# Minibinder variants against a virion structural protein

Virion structural protein, the target: MAEFSNYLENAIVNAVLRNTSYTSPTTVYVGLYTTDPTDADSGTEVSGGSYARVSVAFDAPSNGVTQNTSDLTFPTATASWGTVTHIALHDASSGGNMLFHTPLDTSKAIDSGDIFKITSGNLTVTLA

Starting binder: SDSSKKYRFKFTLPNGLTPAFDVEPLTPEELKIARKNMKNILKKGEMFIYKIAKAILKFLEKKSSGELKKKYKEVIKDLEEAEKQ

In silico complex, binder last:
């Protein structure tokens, strides 16, 4: 089941009840995890092997701009990434804050030469 | 008595992901604050947080009854009117 992070829950409450500004990210990034990130982003994110987070667009902060969701294709792994069990959405390409997290339906081992892909509208994992 | 009751709110993102978290009903005083602050959020163009917050208010309105439900409806109507400006 997908979950909001503690960071984003706090941002919503602070914006609504304390008038704290929250600038929405123009770009959200998908990260891969080999252990449960939890609401606190305390899991183990993949690193090395040419791993990089993959961008996805949100609605722009200025009202009304919506783009098609697209397939998310990660770089070809050049070393083992381990067994991916969860994904998360982040507000930065590295570091930053986790916004959401979700377990995969089925964990996937990603070895050198593999490509991890999430298809549009569904969290479908495809290995090459 | 337990005055705190949590409901499981789900929000569907454009990519189809439906993250959830537990939300509690707002008091009438908190609802007044939310109305004011959400109008400010809308004016600043912070649409990501605004859309989620508005969805939460609509969800809580459906879960509420009586006088509190009327207040949620008034706030939501006011916000939707502000969106036209």

All structures were modeled, and every statement about binding is a prediction drawn from those models, not a measurement.

## Trial 1: P19D and F21Y

Binder Pro19, in a loop, rested against target Ala2, Glu3, Phe4 and Phe100, while Phe21 on the binder's second strand touched target Phe4, Glu9 and Ile12. Changing them to aspartate and tyrosine was computed to be strongly unfavorable, and the starting design remained the parent. No reliable binding mode emerged. Either the charge or the hydroxyl may have been costly to bury against this partly hydrophobic surface.

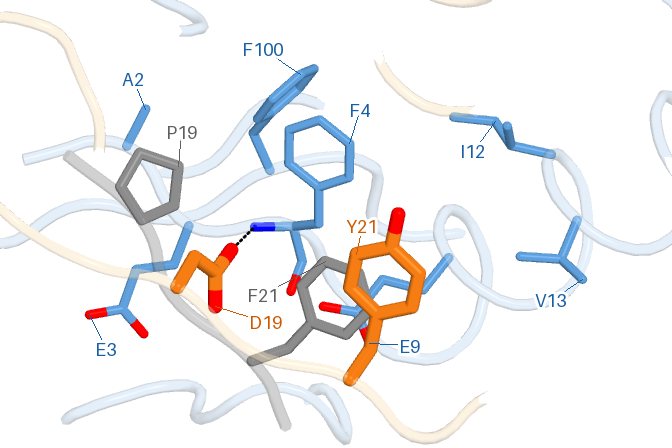
F21Y and P19D, with old side chains in gray, new ones in orange, and target residues including Phe4, Ile12 and Phe100 in blue. Each close-up shows one of several predicted models, with close polar atoms joined by dashes; some don't hold up in repeat predictions, and the text doesn't count them.

## Trial 2: L17I and I33L

The binder's loop residue Leu17 lay against target Leu89 and Thr102, and Ile33, in its first helix, met the target's own Leu17. With each swapped for its isomer, the variant ranked lower and was dropped. Its placement was uncertain, but since size and hydrophobicity were preserved, altered branching was a plausible cause.

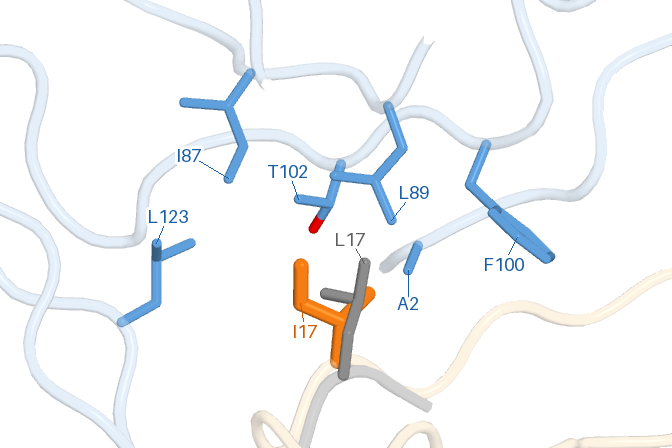
L17I beside target Leu89, Thr102 and Leu123.

## Trial 3: A20V and I41V

Valine replaced both binder Ala20, whose second-strand backbone hydrogen-bonded to the backbone of target Ala2 and Phe4, and binder Ile41, which touched target Ala15 from the first helix. The pair was expected to reduce affinity sharply and was not kept. The model gave no dependable contacts. Extra bulk may have disturbed the backbone pairing, or the shortened helix residue may have left a gap.

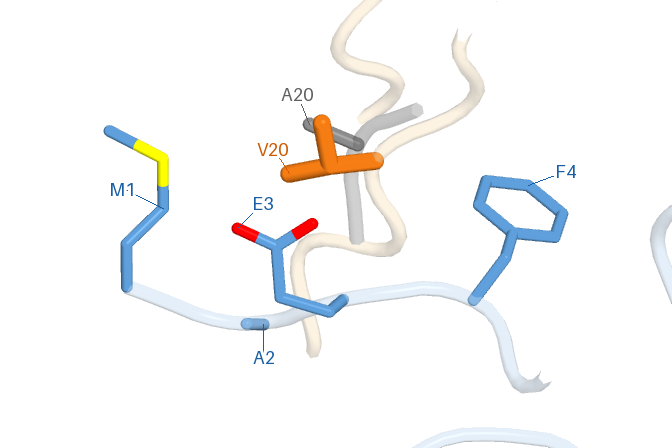
A20V overlaid on the parent's pose, near target Ala2, Glu3 and Phe4.

## Trial 4: R8Y and N40H

Arg8 on the binder's first strand formed a salt bridge with target Glu3, and Asn40 in its first helix only grazed target Asn19. Tyrosine and histidine at these positions ranked far below the parent, which was retained. The complex could not be modeled with confidence. Loss of the charge pair was a likely contributor, though it was not tested alone.

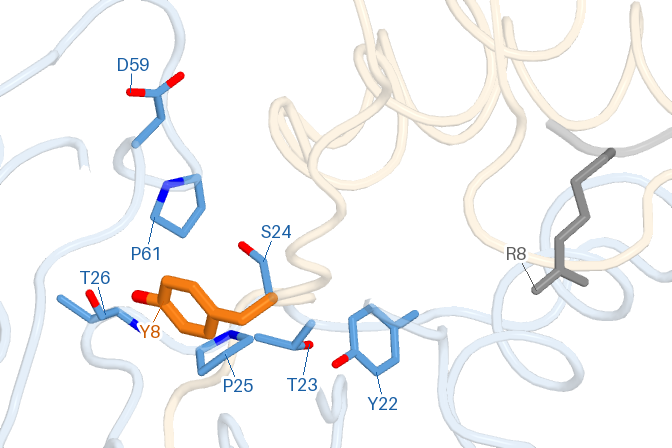
R8Y superimposed on the parent's pose, with target Tyr22, Ser24, Pro25 and Asp59.

## Trial 5: I41L and I56F

Binder Ile41, in contact with target Ala15, became leucine, and Ile56 in the binder's second helix, which scarcely reached target Ile12, became phenylalanine. This combination was computed to be highly unfavorable and was set aside. No clear docking geometry resulted. A large ring at position 56 might have crowded the binder's own fold.

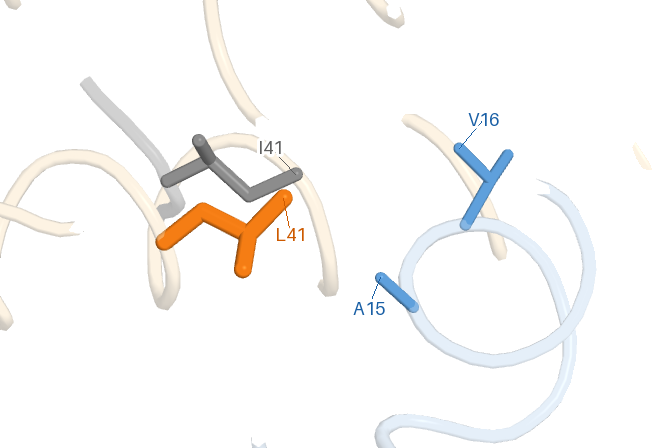
I41L next to target Ala15 and Val16.

## Trial 6: L13W and P19W

Tryptophan replaced the binder's loop residues Leu13 and Pro19. Both had touched target Phe100, and the proline had also covered the target's N-terminal segment. The variant ranked far lower, leaving the parent in place. Its contacts were unresolved, but the bulky indoles may not have fitted around target Phe100.

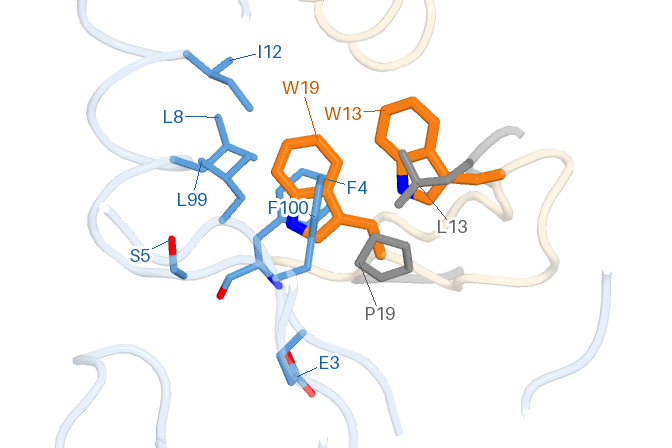
L13W and P19W laid onto the parent's pose, among target Phe4, Leu8, Leu99 and Phe100.

## Trial 7: P19Y and E30L

Binder Pro19, seated by target Phe4 and Phe100, became tyrosine, and Glu30, which leaned on target Leu17 from the binder's first helix, became leucine. These mutations were expected to reduce affinity greatly and were discarded. No trustworthy complex was obtained. Proline restricts the backbone, so its removal may have loosened the approach to the neighboring paired strand.

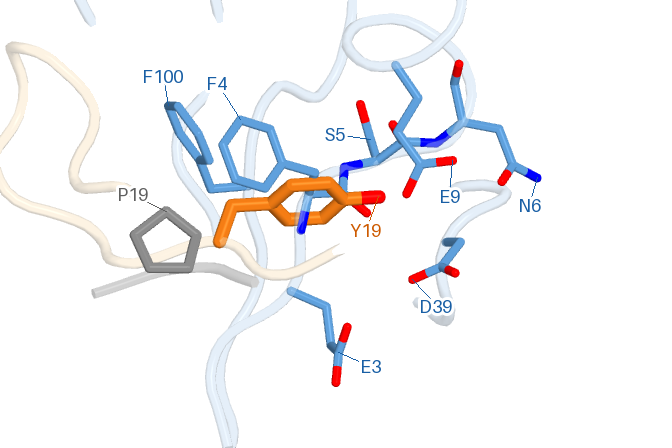
P19Y on the parent's pose, with target Glu3, Phe4, Glu9 and Phe100.

## Trial 8: L13F and P19F

Binder Leu13 and Pro19, both neighbors of target Phe100, were changed to phenylalanine. The result was computed to be strongly unfavorable, so the parent stood. The binder found no convincing position on the target. Aromatic partners nearby apparently did not compensate for added bulk or lost rigidity.

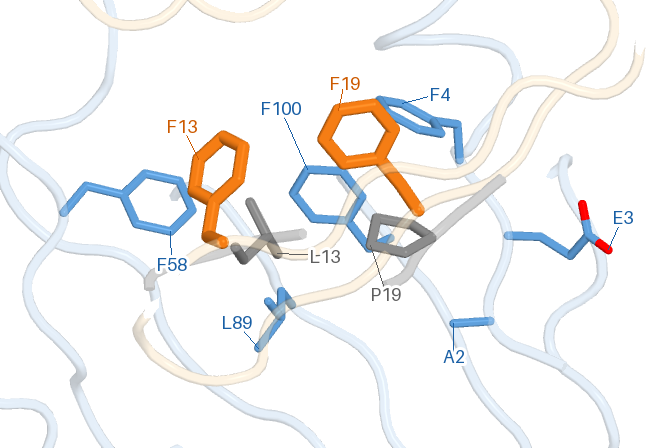
P19F and L13F overlaid on the parent's pose, around target Phe4, Phe58, Leu89 and Phe100.

## Trial 9: A20T and N37L

Threonine replaced the binder's backbone-paired Ala20, and leucine replaced its first-helix Asn37, which touched target Val16 and Asn19 and hydrogen-bonded to that valine's backbone. The design ranked much lower and was not carried forward. Its interface was poorly defined. Leucine cannot make the side-chain hydrogen bond, and threonine branches close to the backbone, so either could have been responsible.

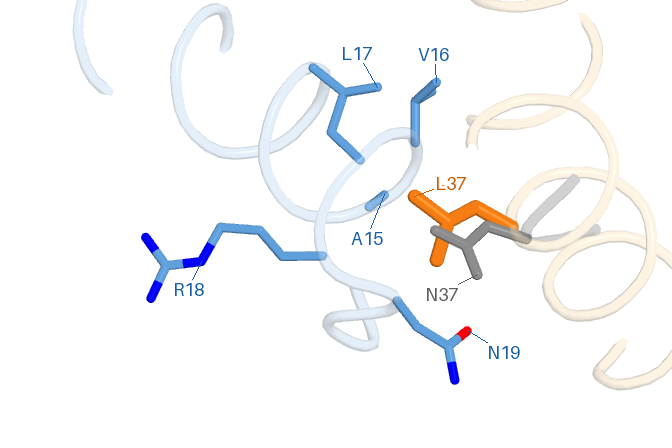
N37L placed on the parent's pose, beside target Ala15, Val16 and Asn19.

## Trial 10: K44N and F48M

Lys44 in the binder's first helix hydrogen-bonded to target Ser21, and Phe48 in its second helix sat among target Leu8, Tyr22, Ser24, Phe58 and Phe100. Substituting asparagine and methionine was expected to reduce affinity substantially, and the parent was kept. No reliable contacts could be read. A flexible methionine may have filled this aromatic pocket less well than a ring, although the shorter residue at 44 could also have mattered.

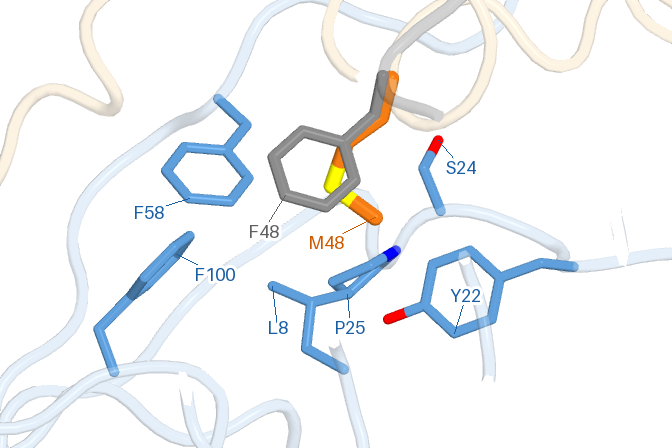
F48M superimposed on the parent's pose, amid target Leu8, Tyr22, Phe58 and Phe100.

## Trial 11: F21M and F48W

Binder Phe21, against target Phe4, Glu9 and Ile12, became methionine, while binder Phe48, in the aromatic pocket, became tryptophan. The variant ranked higher and became the parent.

Binder Met21 kept target Phe4 and Glu9 but no longer reached Ile12. Binder Trp48 retained the pocket contacts and added target Pro25 and Leu99. Elsewhere, binder Lys10 met target Met1, while binder Glu46 drew back from target Ser21 and Tyr22, losing its hydrogen bond to the tyrosine backbone. A fuller pocket or a more adaptable strand side chain could have explained the gain.

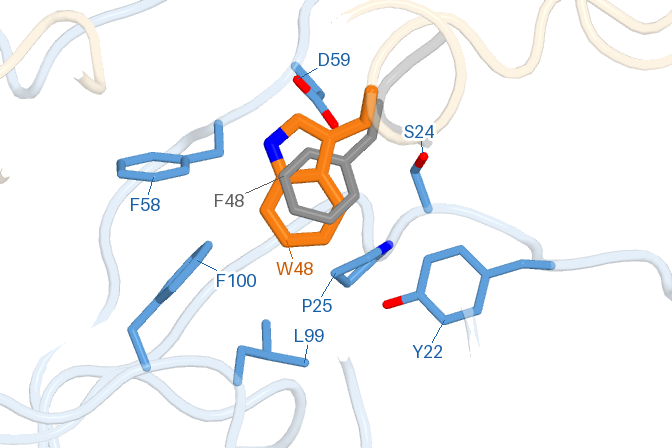
F48W among target Tyr22, Pro25, Phe58, Leu99 and Phe100.

## Trial 12: F11Y and E46R

In the binder's loops, Phe11, resting on target Phe4, became tyrosine, and Glu46, now just brushing target Tyr22 and Thr23, became arginine. The mutations were computed to be very unfavorable, and neither was kept. The binding mode was uncertain. A hydroxyl in a nonpolar contact and a reversed charge were both possible causes.

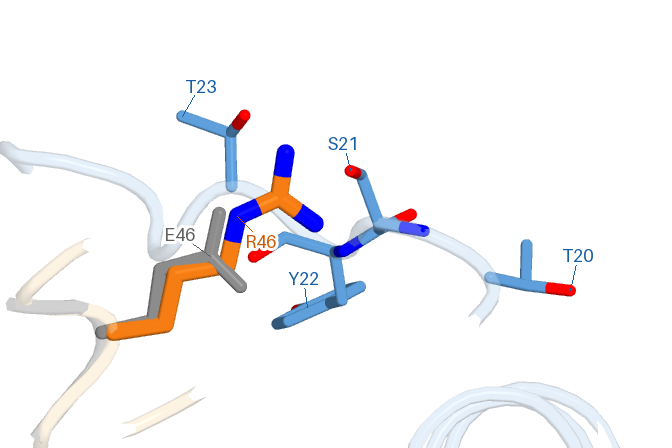
E46R laid onto the parent's pose, near target Ser21, Tyr22 and Thr23.

## Trial 13: E30Q and W48F

Binder Glu30, touching target Leu17, became glutamine, and binder Trp48, in the pocket lined by target Tyr22 and Phe100, returned to phenylalanine. Together they were expected to enhance affinity, and this design took over as the parent.

Binder Gln30 stayed against target Leu17. Binder Phe48 gave up target Leu99 but kept the other pocket contacts, and its backbone hydrogen-bonded to target Ser24. Binder Ile49 gained target Ala11, and binder Leu17 lost target Ala2. A neutral amide may have suited its hydrophobic neighbor better than a carboxylate. The design now differed from the start only by F21M and E30Q, so tryptophan was not needed to outrank it.

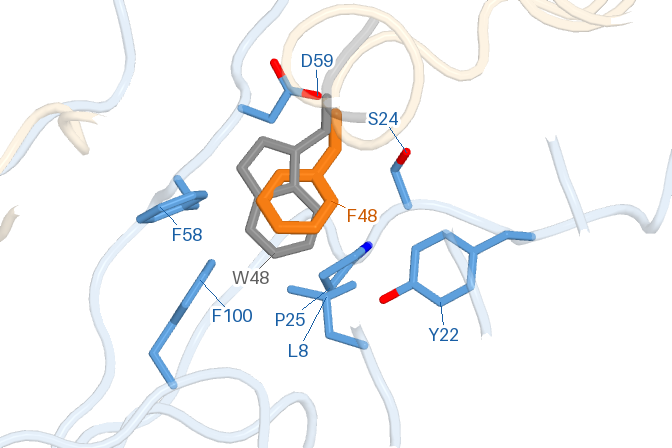
W48F with target Leu8, Tyr22, Ser24, Pro25 and Phe100.

## Trial 14: L17I and I41L

Binder Leu17, on target Leu89 and Thr102, and binder Ile41, on target Ala15, were exchanged for their isomers. The ranking was essentially unchanged, and the parent stayed.

Binder Ile17 contacted target Leu123 instead, while binder Leu41 still met target Ala15. The backbone of binder Ile49 gained a hydrogen bond to target Ser24 as binder Lys44 lost its bond to target Ser21, perhaps an even trade. Tolerance here cast suspicion on I33L and I56F in trials 2 and 5, although the parent had since changed.

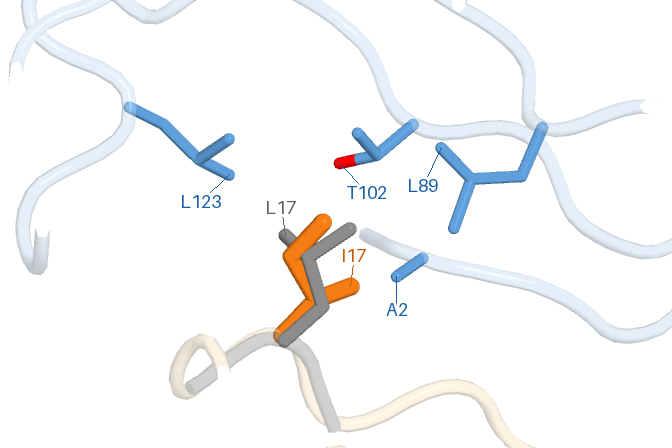
L17I near target Ala2, Leu89, Thr102 and Leu123.

## Trial 15: I33A and I41M

Along the binder's first helix, Ile33, against target Leu17, became alanine, and Ile41, against target Ala15, became methionine. The pair was computed to be favorable and was carried forward.

Binder Ala33 only skimmed target Val16 and Leu17, whereas binder Met41 spanned target Ala15 and Val16. Binder Asn40 gained a hydrogen bond to target Asn19, binder Glu46 settled back on target Tyr22, and binder Ile49 lost target Ala11. Less bulk at one site and more reach at the other may have seated the helix better, but neither mutation was isolated.

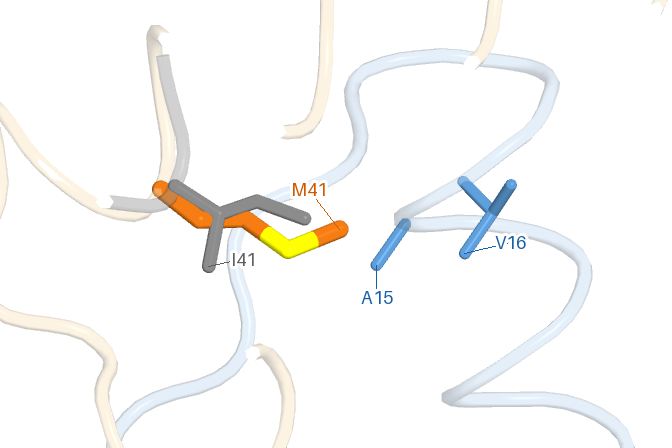
I41M alongside target Ala15 and Val16.

## Trial 16: P19F and A20S

Phenylalanine replaced binder Pro19, which lay against the target's N-terminal segment and Phe100, and serine replaced binder Ala20, paired with target Ala2 and Phe4. The variant ranked far lower and was dropped. No well-defined complex emerged, consistent with this stretch needing a compact, constrained shape.

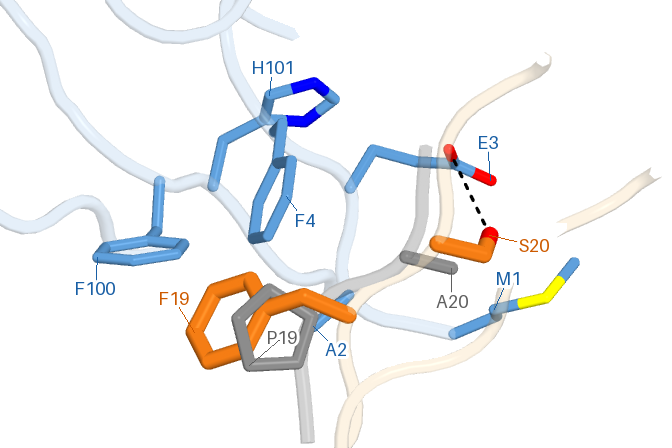
P19F and A20S beside target Ala2, Glu3, Phe4 and Phe100.

## Trial 17: A20F and M21F

Binder Ala20, bonded to the target backbone, and binder Met21, touching target Phe4 and Glu9, both became phenylalanine. This was expected to reduce affinity severely, and the parent was retained. The contacts could not be established. Because the starting design had accommodated Phe21, crowding at position 20 seemed the likelier cause.

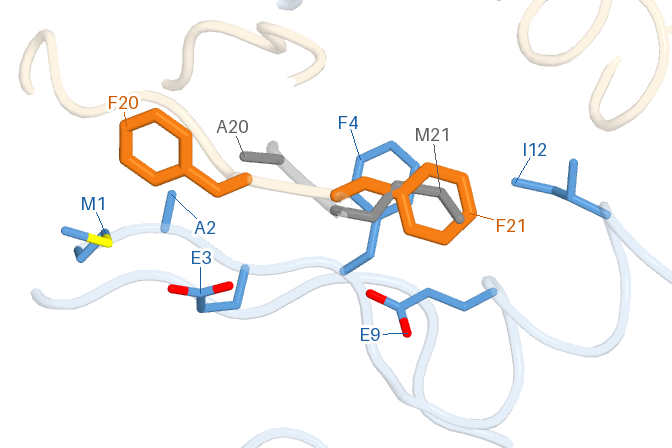
A20F and M21F with target Ala2, Phe4, Glu9 and Ile12.

## The design carrying F21M, E30Q, I33A and I41M

The trial 15 design was the best overall. It ranked far higher than the start, and its interface was predicted with confidence.

Final binder: SDSSKKYRFKFTLPNGLTPAMDVEPLTPEQLKAARKNMKNMLKKGEMFIYKIAKAILKFLEKKSSGELKKKYKEVIKDLEEAEKQ

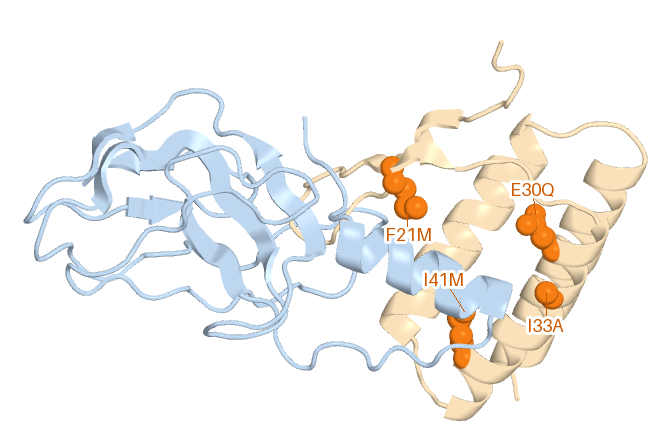
The whole final complex, with the target in pale blue, the binder in pale orange, and side chains that differ from the start as orange spheres.

## What the predictions favored

At the target's N-terminal segment, the predictions favored a binder with rigid Pro19, small Ala20 pairing through its backbone, and hydrophobic Met21, supported by Phe11 on target Phe4 and a salt bridge from binder Arg8 to target Glu3. The target's pocket around Leu8, Tyr22 and Phe100 suited an aromatic ring at binder position 48, either phenylalanine or tryptophan. Aliphatic side chains at binder positions 13, 17, 49 and 52 covered the nearby nonpolar surface.

Along target Ala15 to Ser21, the preferred binder helix combined neutral Gln30, small Ala33 and long, nonpolar Met41 with hydrogen bonds from Asn37, Asn40 and Lys44.

The predictions argued most consistently against replacing binder Pro19 or Ala20. They also disfavored binders with aromatics at 13 or 56, tyrosine at 11 or 21, arginine at 46 or methionine at 48, and those lacking Arg8, Asn37 or Lys44. Since every mutation came with a partner, these cautions apply most firmly to the combinations tried.